Scientist: The target is a CpXC domain-containing protein from Actinomycetes: MDAAFDVLTRIRANRGAPQPIGERCEMCSEAIADEHQHVVNLEGRQLMCVCRGCYLLFTDTAADLRYRAIPDRYLVFEGFALDRRAWEALQIPVGLAFFFHNSTLGRTVAFYPGPAGATESELDLQAWNDIRTSDPRVDTAAADTEALLVRVPDDETASPRAYLVPIDACYEFVGRLRMMWRGFDGGQDVRSYIEGFFEQLDNRSRVVDRT

The starting minibinder is: NNFDKFEKYSFSKIKNEDILREIIKASLAIMKEYGINREEYAEGSVELRREIIKKLEKLGLLKIKELNEFSEKEIEKIVREVIEEYLKKKKKKQ

Modelled complex:
């Protein structure tokens, strides 16, 4: 007995043709462009490459769905207010962290750059709540699909910055760091990549005022 | 071969984003009405997509440049007809 839409239909779409050059939608098997959108599978947190049609099926949220469409929006929070004591309490050894709410776990987790691309940090709930209180715009990020990215410059005269980024951008960032990482601090290639990444964020992010 | 015949009837071939969004909007509403799981639809909808696209093409609705209330209603009607026909066939095979 088939489900409402037959899995065999997807198998037949693939069966009689050679694999086309380029990527295919991981839900319906149609050909997709090299640049394409993703959904996240909430059970395993893996990304799925999808066509626009399948993407649009998952752009709203429902409690029972195991897929979420990852938005294509980038925001920068003008005049980001960071509780410095809260930041220090997180004990993140570099000036850069991602904060991501995992709805399955019911909590926010933090990551920072490291040799495996990212190192998960234990998130002090009070410190995180203090950061949210200091700038409530951090709550704009959607669970499961977006992350808050905070950069705190080594130069104490420079202001911290915060961005809202889609998690597929985070996965790509981490993956690239993992490929490039050399030595204890990542090396010059990692530093150059990080600087380029933030230049691109500054160019593409929409500014969100404090008001 | 048979795959070549059906390849042109896919959502990836719909150039007008507004038409694609309207098809998806109608599909979601009708799936909710009939209790059809979106995940099942995404995984198994190629045949339904082909039929929707074929019927819309016959009515010239894939060529329109701007949607209006009339074309939105016609798209919903076609999507409903295809889904309901599919569900009817599924019941007969039980």
């Amino acid at each position: 007995m088939d489900a409402a839409f037959d899995v065999l239909t997807r198998i037949r779409a693939n069966r009689g043709a050679p694999q086309p050059i380029g990527e295919r939608c991981e839900m319906c098997s149609e050909a997709i462009a090299d640049e394409h959108q993703h959904v996240v599978n909430l059970e395993g947190r893996q990304l799925m490459c999808v066509c626009r049609g399948c993407y649009l099926l998952f752009t709203d949220t429902a409690a029972d769905l195991r897929y979420r469409a990852i938005p294509d929006r980038y925001l920068v929070f003008e005049g980001f207010a960071l509780d410095r004591r809260a930041w220090e309490a997180l004990q993140i050894p570099v000036g850069l962290a991602f904060f991501f709410h995992n709805s399955t776990l019911g909590r926010t987790v933090a990551f920072y750059p490291g040799p495996a691309g990212a190192t998960e940090s234990e998130l002090d709930l009070q410190a995180w709540n203090d950061i949210r209180t200091s700038d409530p715009r951090v709550d704009t990020a959607a669970a499961d699909t977006e992350a808050l990215l905070v950069r705190v410059p080594d130069d104490e005269t420079a202001s911290p910055r915060a961005y809202l980024v889609p998690i597929d951008a985070c996965y790509e960032f981490v993956g690239r760091l993992r490929m490039m990482w050399r030595g204890f601090d990542g090396g010059q290639d990692v530093r150059s990549y990080i600087e380029g990444f933030f230049e691109q964020l500054d160019n593409r992010s929409r500014v969100v005022d404090r008001t | 071969n048979n795959f070549d015949k059906f390849e042109k009837y896919s959502f990836s071939k719909i150039k007008n984003e507004d038409i694609l969004r309207e098809i998806i909007k109608a599909s979601l509403a009708i799936m909710k009405e009939y209790g059809i799981n979106r995940e099942e639809y995404a995984e198994g909808s190629v045949e339904l997509r082909r039929e929707i696209i074929k019927k819309l093409e016959k009515l010239g609705l894939l060529k329109i440049k701007e949607l209006n209330e009339f074309s939105e209603k016609e798209i919903e009607k076609i999507v409903r007809e295809v889904i309901e026909e599919y569900l009817k066939k599924k019941k007969k095979k039980q």

Every structure and effect described here rests on a computed assessment of the interface, not on measurement.

Take aspartate in place of the binder's Glu7 and glutamate in place of its Ser12, both loop residues. Glu7 has no lasting contact, while Ser12 grazes target Glu30 and Ala31. Does the pair favour binding or disfavour it?

Colleague: It is predicted to favour it, and this mutant becomes the working design. The binder shifts, with Glu12 lying against target Cys51 and Arg52 and hydrogen-bonding to the latter's backbone. Asp7 makes no lasting contact, but the mutations come together, so neither earns sole credit.

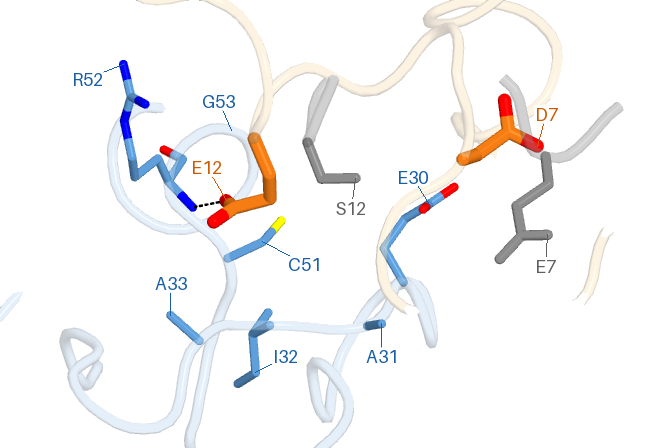
Glutamate in place of Ser12 and aspartate in place of Glu7, with old side chains gray, new ones orange, and target residues including Cys51 and Arg52 blue. These views use one predicted model apiece and draw its polar contacts as dashes; the text goes by what most predictions agree on, which may be fewer bonds.

Scientist: Binder Val46, in the second helix, touches target Cys28 and Glu30. How does isoleucine in its place stack up against the working design?

Colleague: Roughly level in predicted binding, so valine stays. Isoleucine touches only Glu30, and its extra carbon apparently adds little.

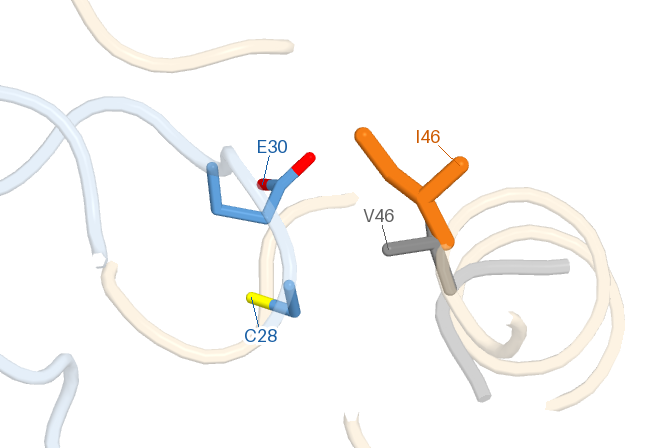
Isoleucine in place of Val46, with target Cys28 and Glu30.

Scientist: In the same helix, Tyr41 rests on target Leu57. If built, would a mutant with leucine in place of Tyr41 beat the working design?

Colleague: Probably not; it is predicted to fall far short. Leucine still reaches Leu57, but the binder moves and its Arg50 loses a salt bridge to target Glu30. The broad ring may help position the helix.

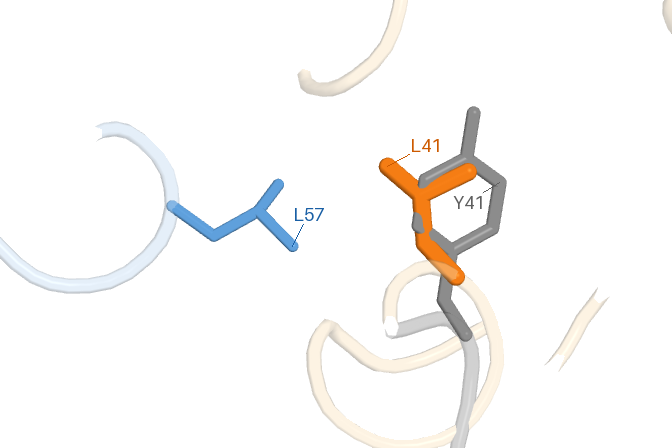
Leucine in place of Tyr41, with target Leu57.

Scientist: Binder Leu20, in the first helix, touches target Arg52 and Leu56. Binder Glu39 touches target Phe58 and Tyr67 and hydrogen-bonds to Arg66's backbone. Do arginine in place of Leu20 and proline in place of Glu39 favour binding or disfavour it?

Colleague: They strongly disfavour it in the prediction, which finds no reliable arrangement. Arginine could repel target Arg52, and proline could distort the second helix.

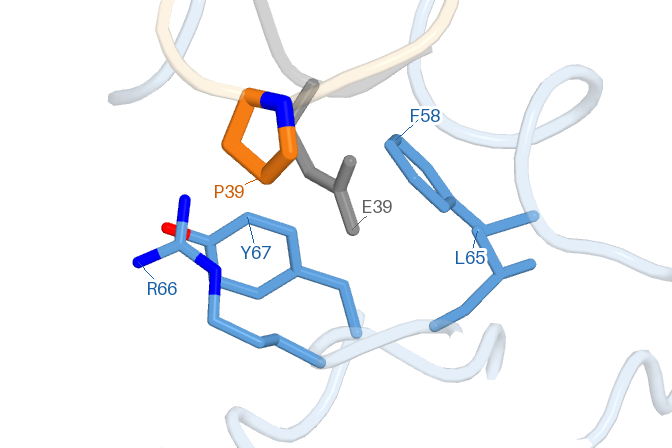
Proline in place of Glu39, overlaid on the earlier pose, with target Phe58, Arg66 and Tyr67.

Scientist: Binder Glu17, in the first helix, forms a salt bridge with target Arg52. How does asparagine in its place compare with the working design?

Colleague: Far behind on predicted binding, with no dependable placement. Asparagine is shorter and neutral, which suggests the charge pairing matters.

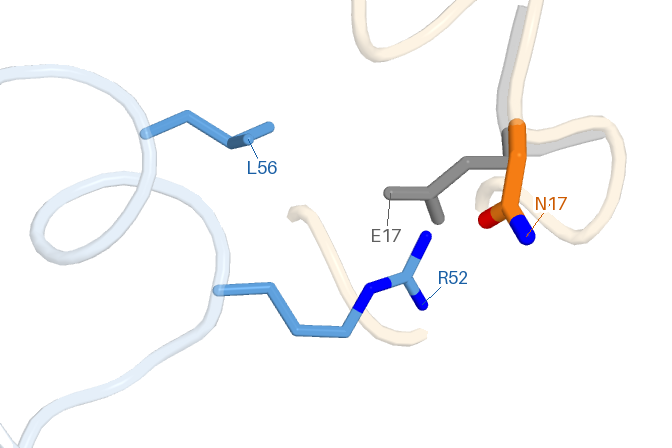
Asparagine in place of Glu17, overlaid on the earlier pose, with target Arg52 and Leu56.

Scientist: Consider methionine in place of binder Phe11, a loop residue touching target Gly53, plus phenylalanine in place of Leu20, which meets target Arg52 and Leu56. Would that beat the working design?

Colleague: Probably not; it is computed to be far worse, and its position is uncertain. There are no trustworthy contacts to show which mutation is responsible.

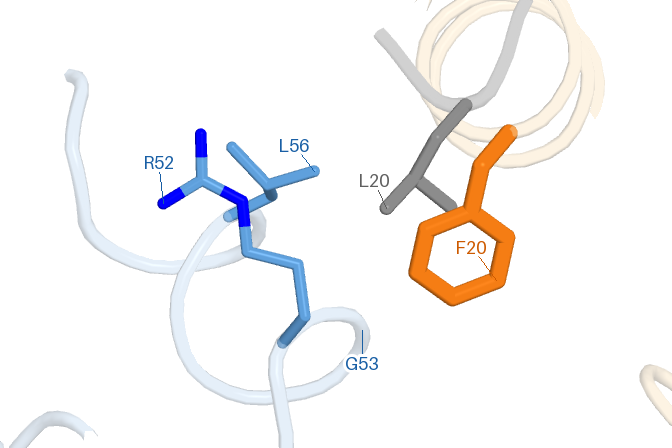
Phenylalanine in place of Leu20, with target Arg52, Gly53 and Leu56.

Scientist: Binder Leu28, in the first helix, touches target Leu57. Arg38, in the second, hydrogen-bonds to that target residue's backbone, touches target Phe58 and Leu65, and pairs with Asp60. Do methionine in place of Leu28 and glutamine in place of Arg38 help binding or hurt it?

Colleague: Neither, the prediction suggests, so neither is kept. Both touch Leu57, and glutamine retains Phe58 and Leu65. The Asp60 salt bridge seems dispensable, though new bonds from binder Phe11 and Glu12 to target Arg52 may compensate.

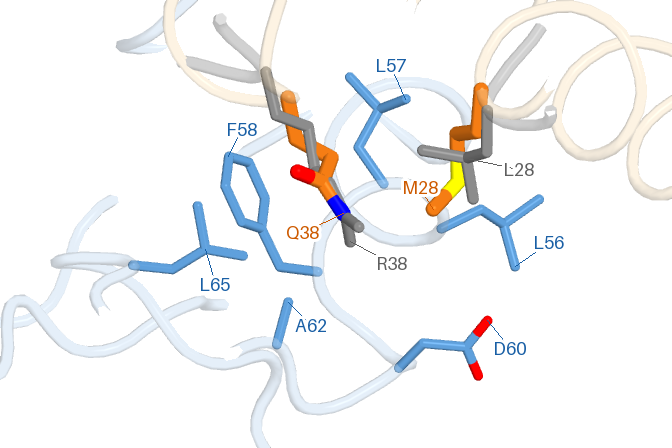
Glutamine in place of Arg38 and methionine in place of Leu28, with target Leu57, Phe58, Asp60 and Leu65.

Scientist: Binder Glu12 sits against target Cys51 and Arg52. How does proline in its place stack up?

Colleague: Far behind the working design, as modelled, with no convincing bound structure. Proline cannot supply glutamate's side-chain hydrogen bonds and may bend the loop unfavourably.

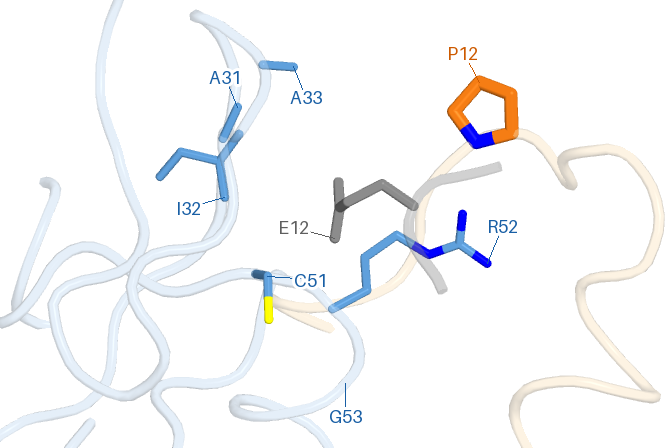
Proline in place of Glu12, overlaid on the earlier pose, with target Cys51 and Arg52.

Scientist: Binder Phe11 and Leu28 touch target Gly53 and Leu57, respectively. Would valine in place of Phe11 with asparagine in place of Leu28 outdo the working design?

Colleague: Probably not; predicted binding is much poorer, and the placement is unreliable. Both remove nonpolar surface, which could matter, but their effects cannot be separated.

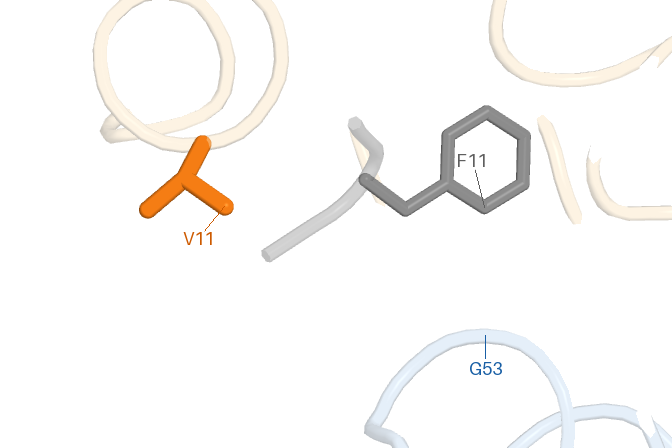
Valine in place of Phe11, overlaid on the earlier pose, with target Gly53.

Scientist: Binder Lys5, in the loop, pairs with target Asp34, while binder Arg38 engages target Leu57, Phe58, Asp60 and Leu65. Do valine in place of Lys5 and tryptophan in place of Arg38 favour binding or disfavour it?

Colleague: They are predicted to disfavour it heavily. Valine only brushes target Ala31, and tryptophan keeps just Leu65. Both salt bridges disappear, as does binder Arg50's to target Glu30, and the combined loss may explain the drop.

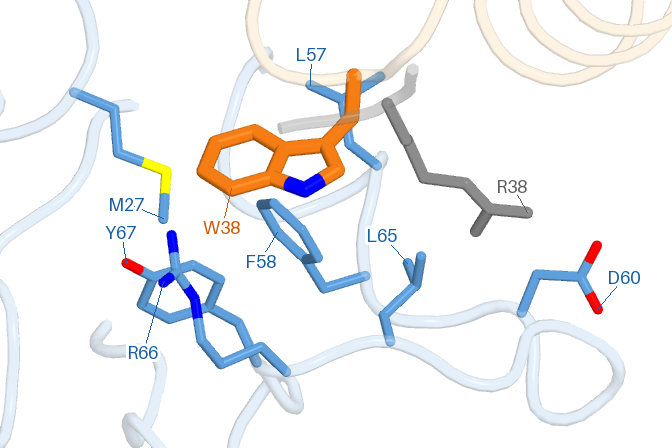
Tryptophan in place of Arg38, with target Leu57, Phe58, Asp60 and Leu65.

Scientist: How does glycine in place of binder Glu12, which hydrogen-bonds to target Arg52's backbone, compare with the working design?

Colleague: Behind it, by prediction. Glycine merely grazes target Glu30, which binder Ser10 now touches. Losing the hold on target Cys51 and Arg52 is the likely cost.

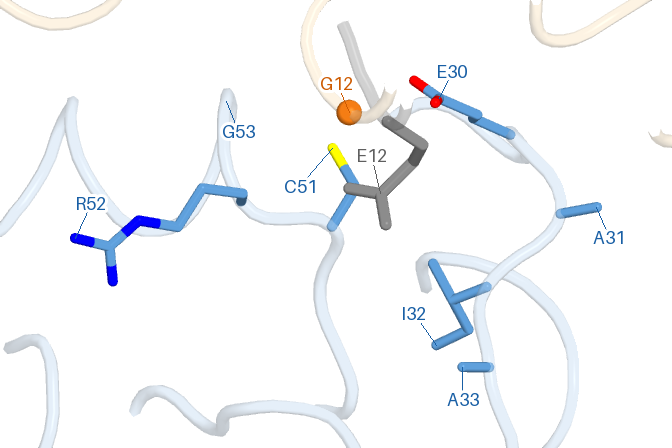
Glycine in place of Glu12, with target Glu30, Cys51 and Arg52.

Scientist: Would lysine in place of that same Glu12, beside target Cys51 and Arg52, beat the working design?

Colleague: Probably not; it is expected to bind far worse. The binder shifts and lysine finds no stable partner, perhaps because its positive charge is unwelcome near Arg52.

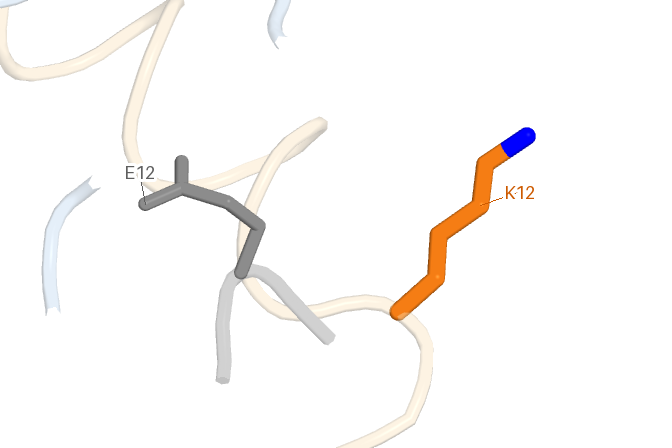
Lysine in place of Glu12, with the old binder overlaid on the new pose and no target residue near enough to draw.

Scientist: Does phenylalanine alone in place of binder Leu20, against target Arg52 and Leu56, help binding or hurt it?

Colleague: It hurts predicted binding. The ring keeps both contacts and adds target Gly53, but binder Ile24 loses target Gly53 and Leu57. The extra bulk seems to crowd out its neighbour.

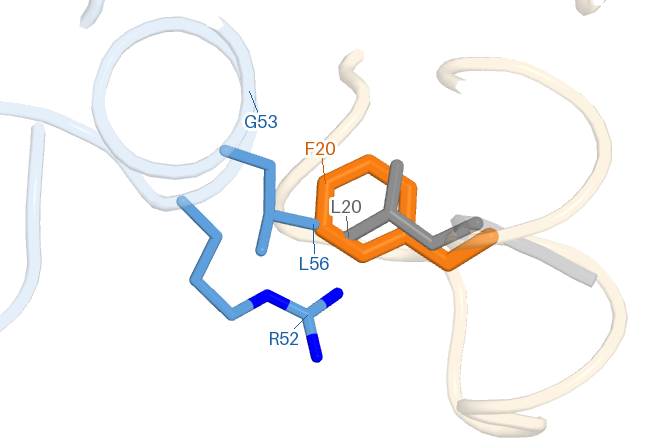
Phenylalanine in place of Leu20, with target Arg52, Gly53 and Leu56.

Scientist: And how does isoleucine in place of Leu20, on those same two target residues, stack up?

Colleague: About level in the prediction, so leucine stays. Isoleucine preserves both contacts, although binder Glu12 loses target Cys51. A nonpolar side chain of equal size apparently suffices.

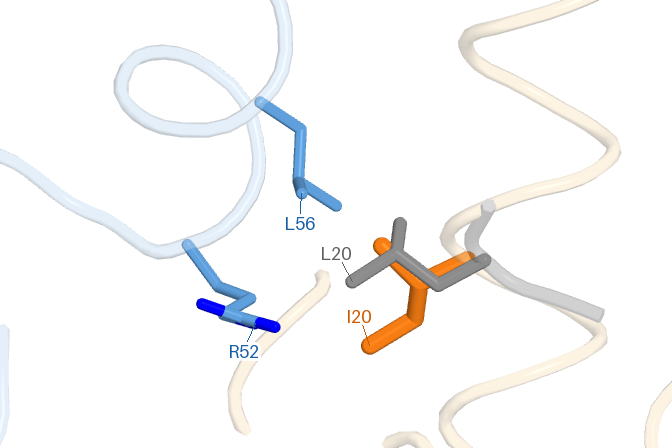
Isoleucine in place of Leu20, with target Arg52 and Leu56.

Scientist: Binder Glu39 meets target Phe58, Tyr67 and the backbone of Arg66. If built, would a mutant with tyrosine in its place beat the working design?

Colleague: Most likely, yes; it is predicted to bind better and becomes the working design. Tyrosine keeps those contacts and also lies against Arg66, although binder Arg38 loses its bridge to target Asp60. A ring probably suits this aromatic patch better than a carboxylate does.

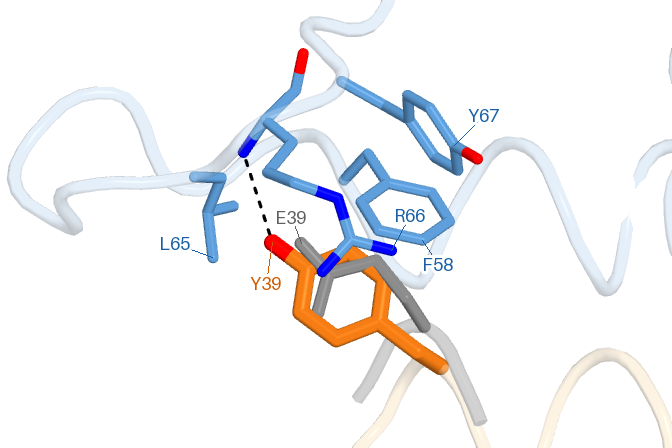
Tyrosine in place of Glu39, with target Phe58, Arg66 and Tyr67.

Scientist: Take histidine in place of Tyr39, on that patch, and glutamate in place of Val46, which touches target Cys28 and Glu30. Do they favour binding or disfavour it?

Colleague: They sharply disfavour it, as computed. The binder shifts, and neither new residue holds a contact. Glutamate may repel target Glu30, and histidine offers a smaller, more polar ring; either could contribute.

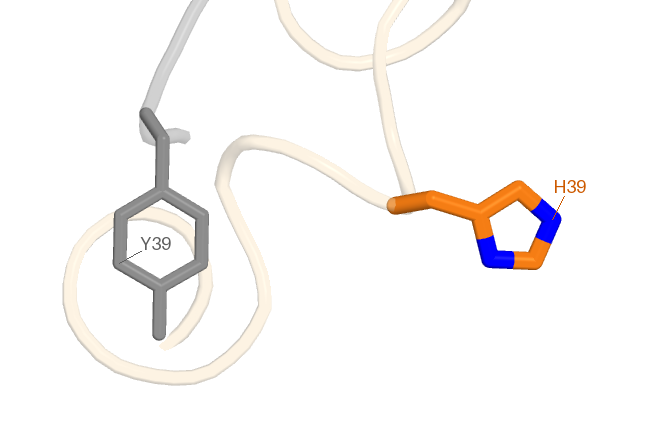
Histidine in place of Tyr39, with the old binder overlaid on the new pose and no target residue near enough to draw.

Scientist: Binder Glu12 holds target Cys51 and Arg52, and binder Leu20 meets target Arg52 and Leu56. How does alanine in place of Glu12 with methionine in place of Leu20 compare?

Colleague: Far behind the working design in predicted binding. Methionine keeps leucine's contacts, but alanine has no lasting ones, and binder Lys5, Phe6 and Ile14 lose contacts too. That suggests a loosened loop, though methionine may share the blame.

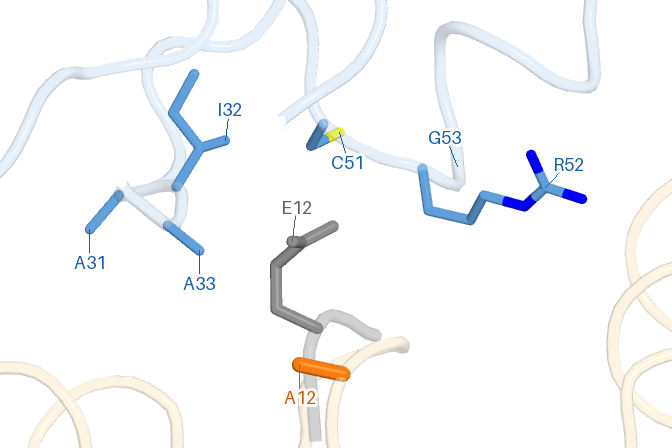
Alanine in place of Glu12, with target Ala33, Cys51 and Arg52.

Scientist: Which design is best overall?

Colleague: The one carrying Asp7, Glu12 and Tyr39. Its interface is confidently modelled, and it is predicted to bind far better than the start: NNFDKFDKYSFEKIKNEDILREIIKASLAIMKEYGINRYEYAEGSVELRREIIKKLEKLGLLKIKELNEFSEKEIEKIVREVIEEYLKKKKKKQ

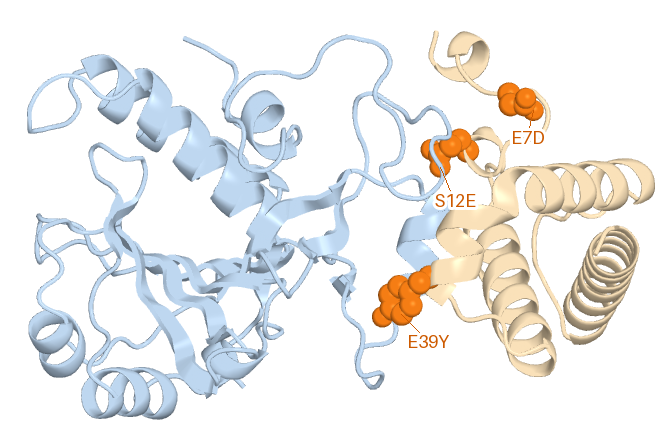
The final complex, with the target pale blue, the binder pale orange, and side chains that differ from the start as orange spheres.

Scientist: What does this target want from a binder?

Colleague: The predictions favour surrounding target Arg52 with glutamates, at binder position 12 for its backbone and 17 for its charge. They favour leucine or isoleucine at 20, leaving binder Ile24 room to reach target Gly53 and Leu57. Tyrosine is preferred at 39, against target Phe58, Arg66 and Tyr67, and at 41, against target Leu57. Position 46 accepts valine or isoleucine, and methionine at 28 is tolerated together with glutamine at 38.

They argue against glycine, proline or lysine at 12, asparagine at 17, a bulky ring at 20 and leucine at 41. More tentatively, since the evidence comes from paired mutations, they favour keeping the binder's Lys5 and Phe11, keeping 28 nonpolar, and avoiding a negative charge at 46.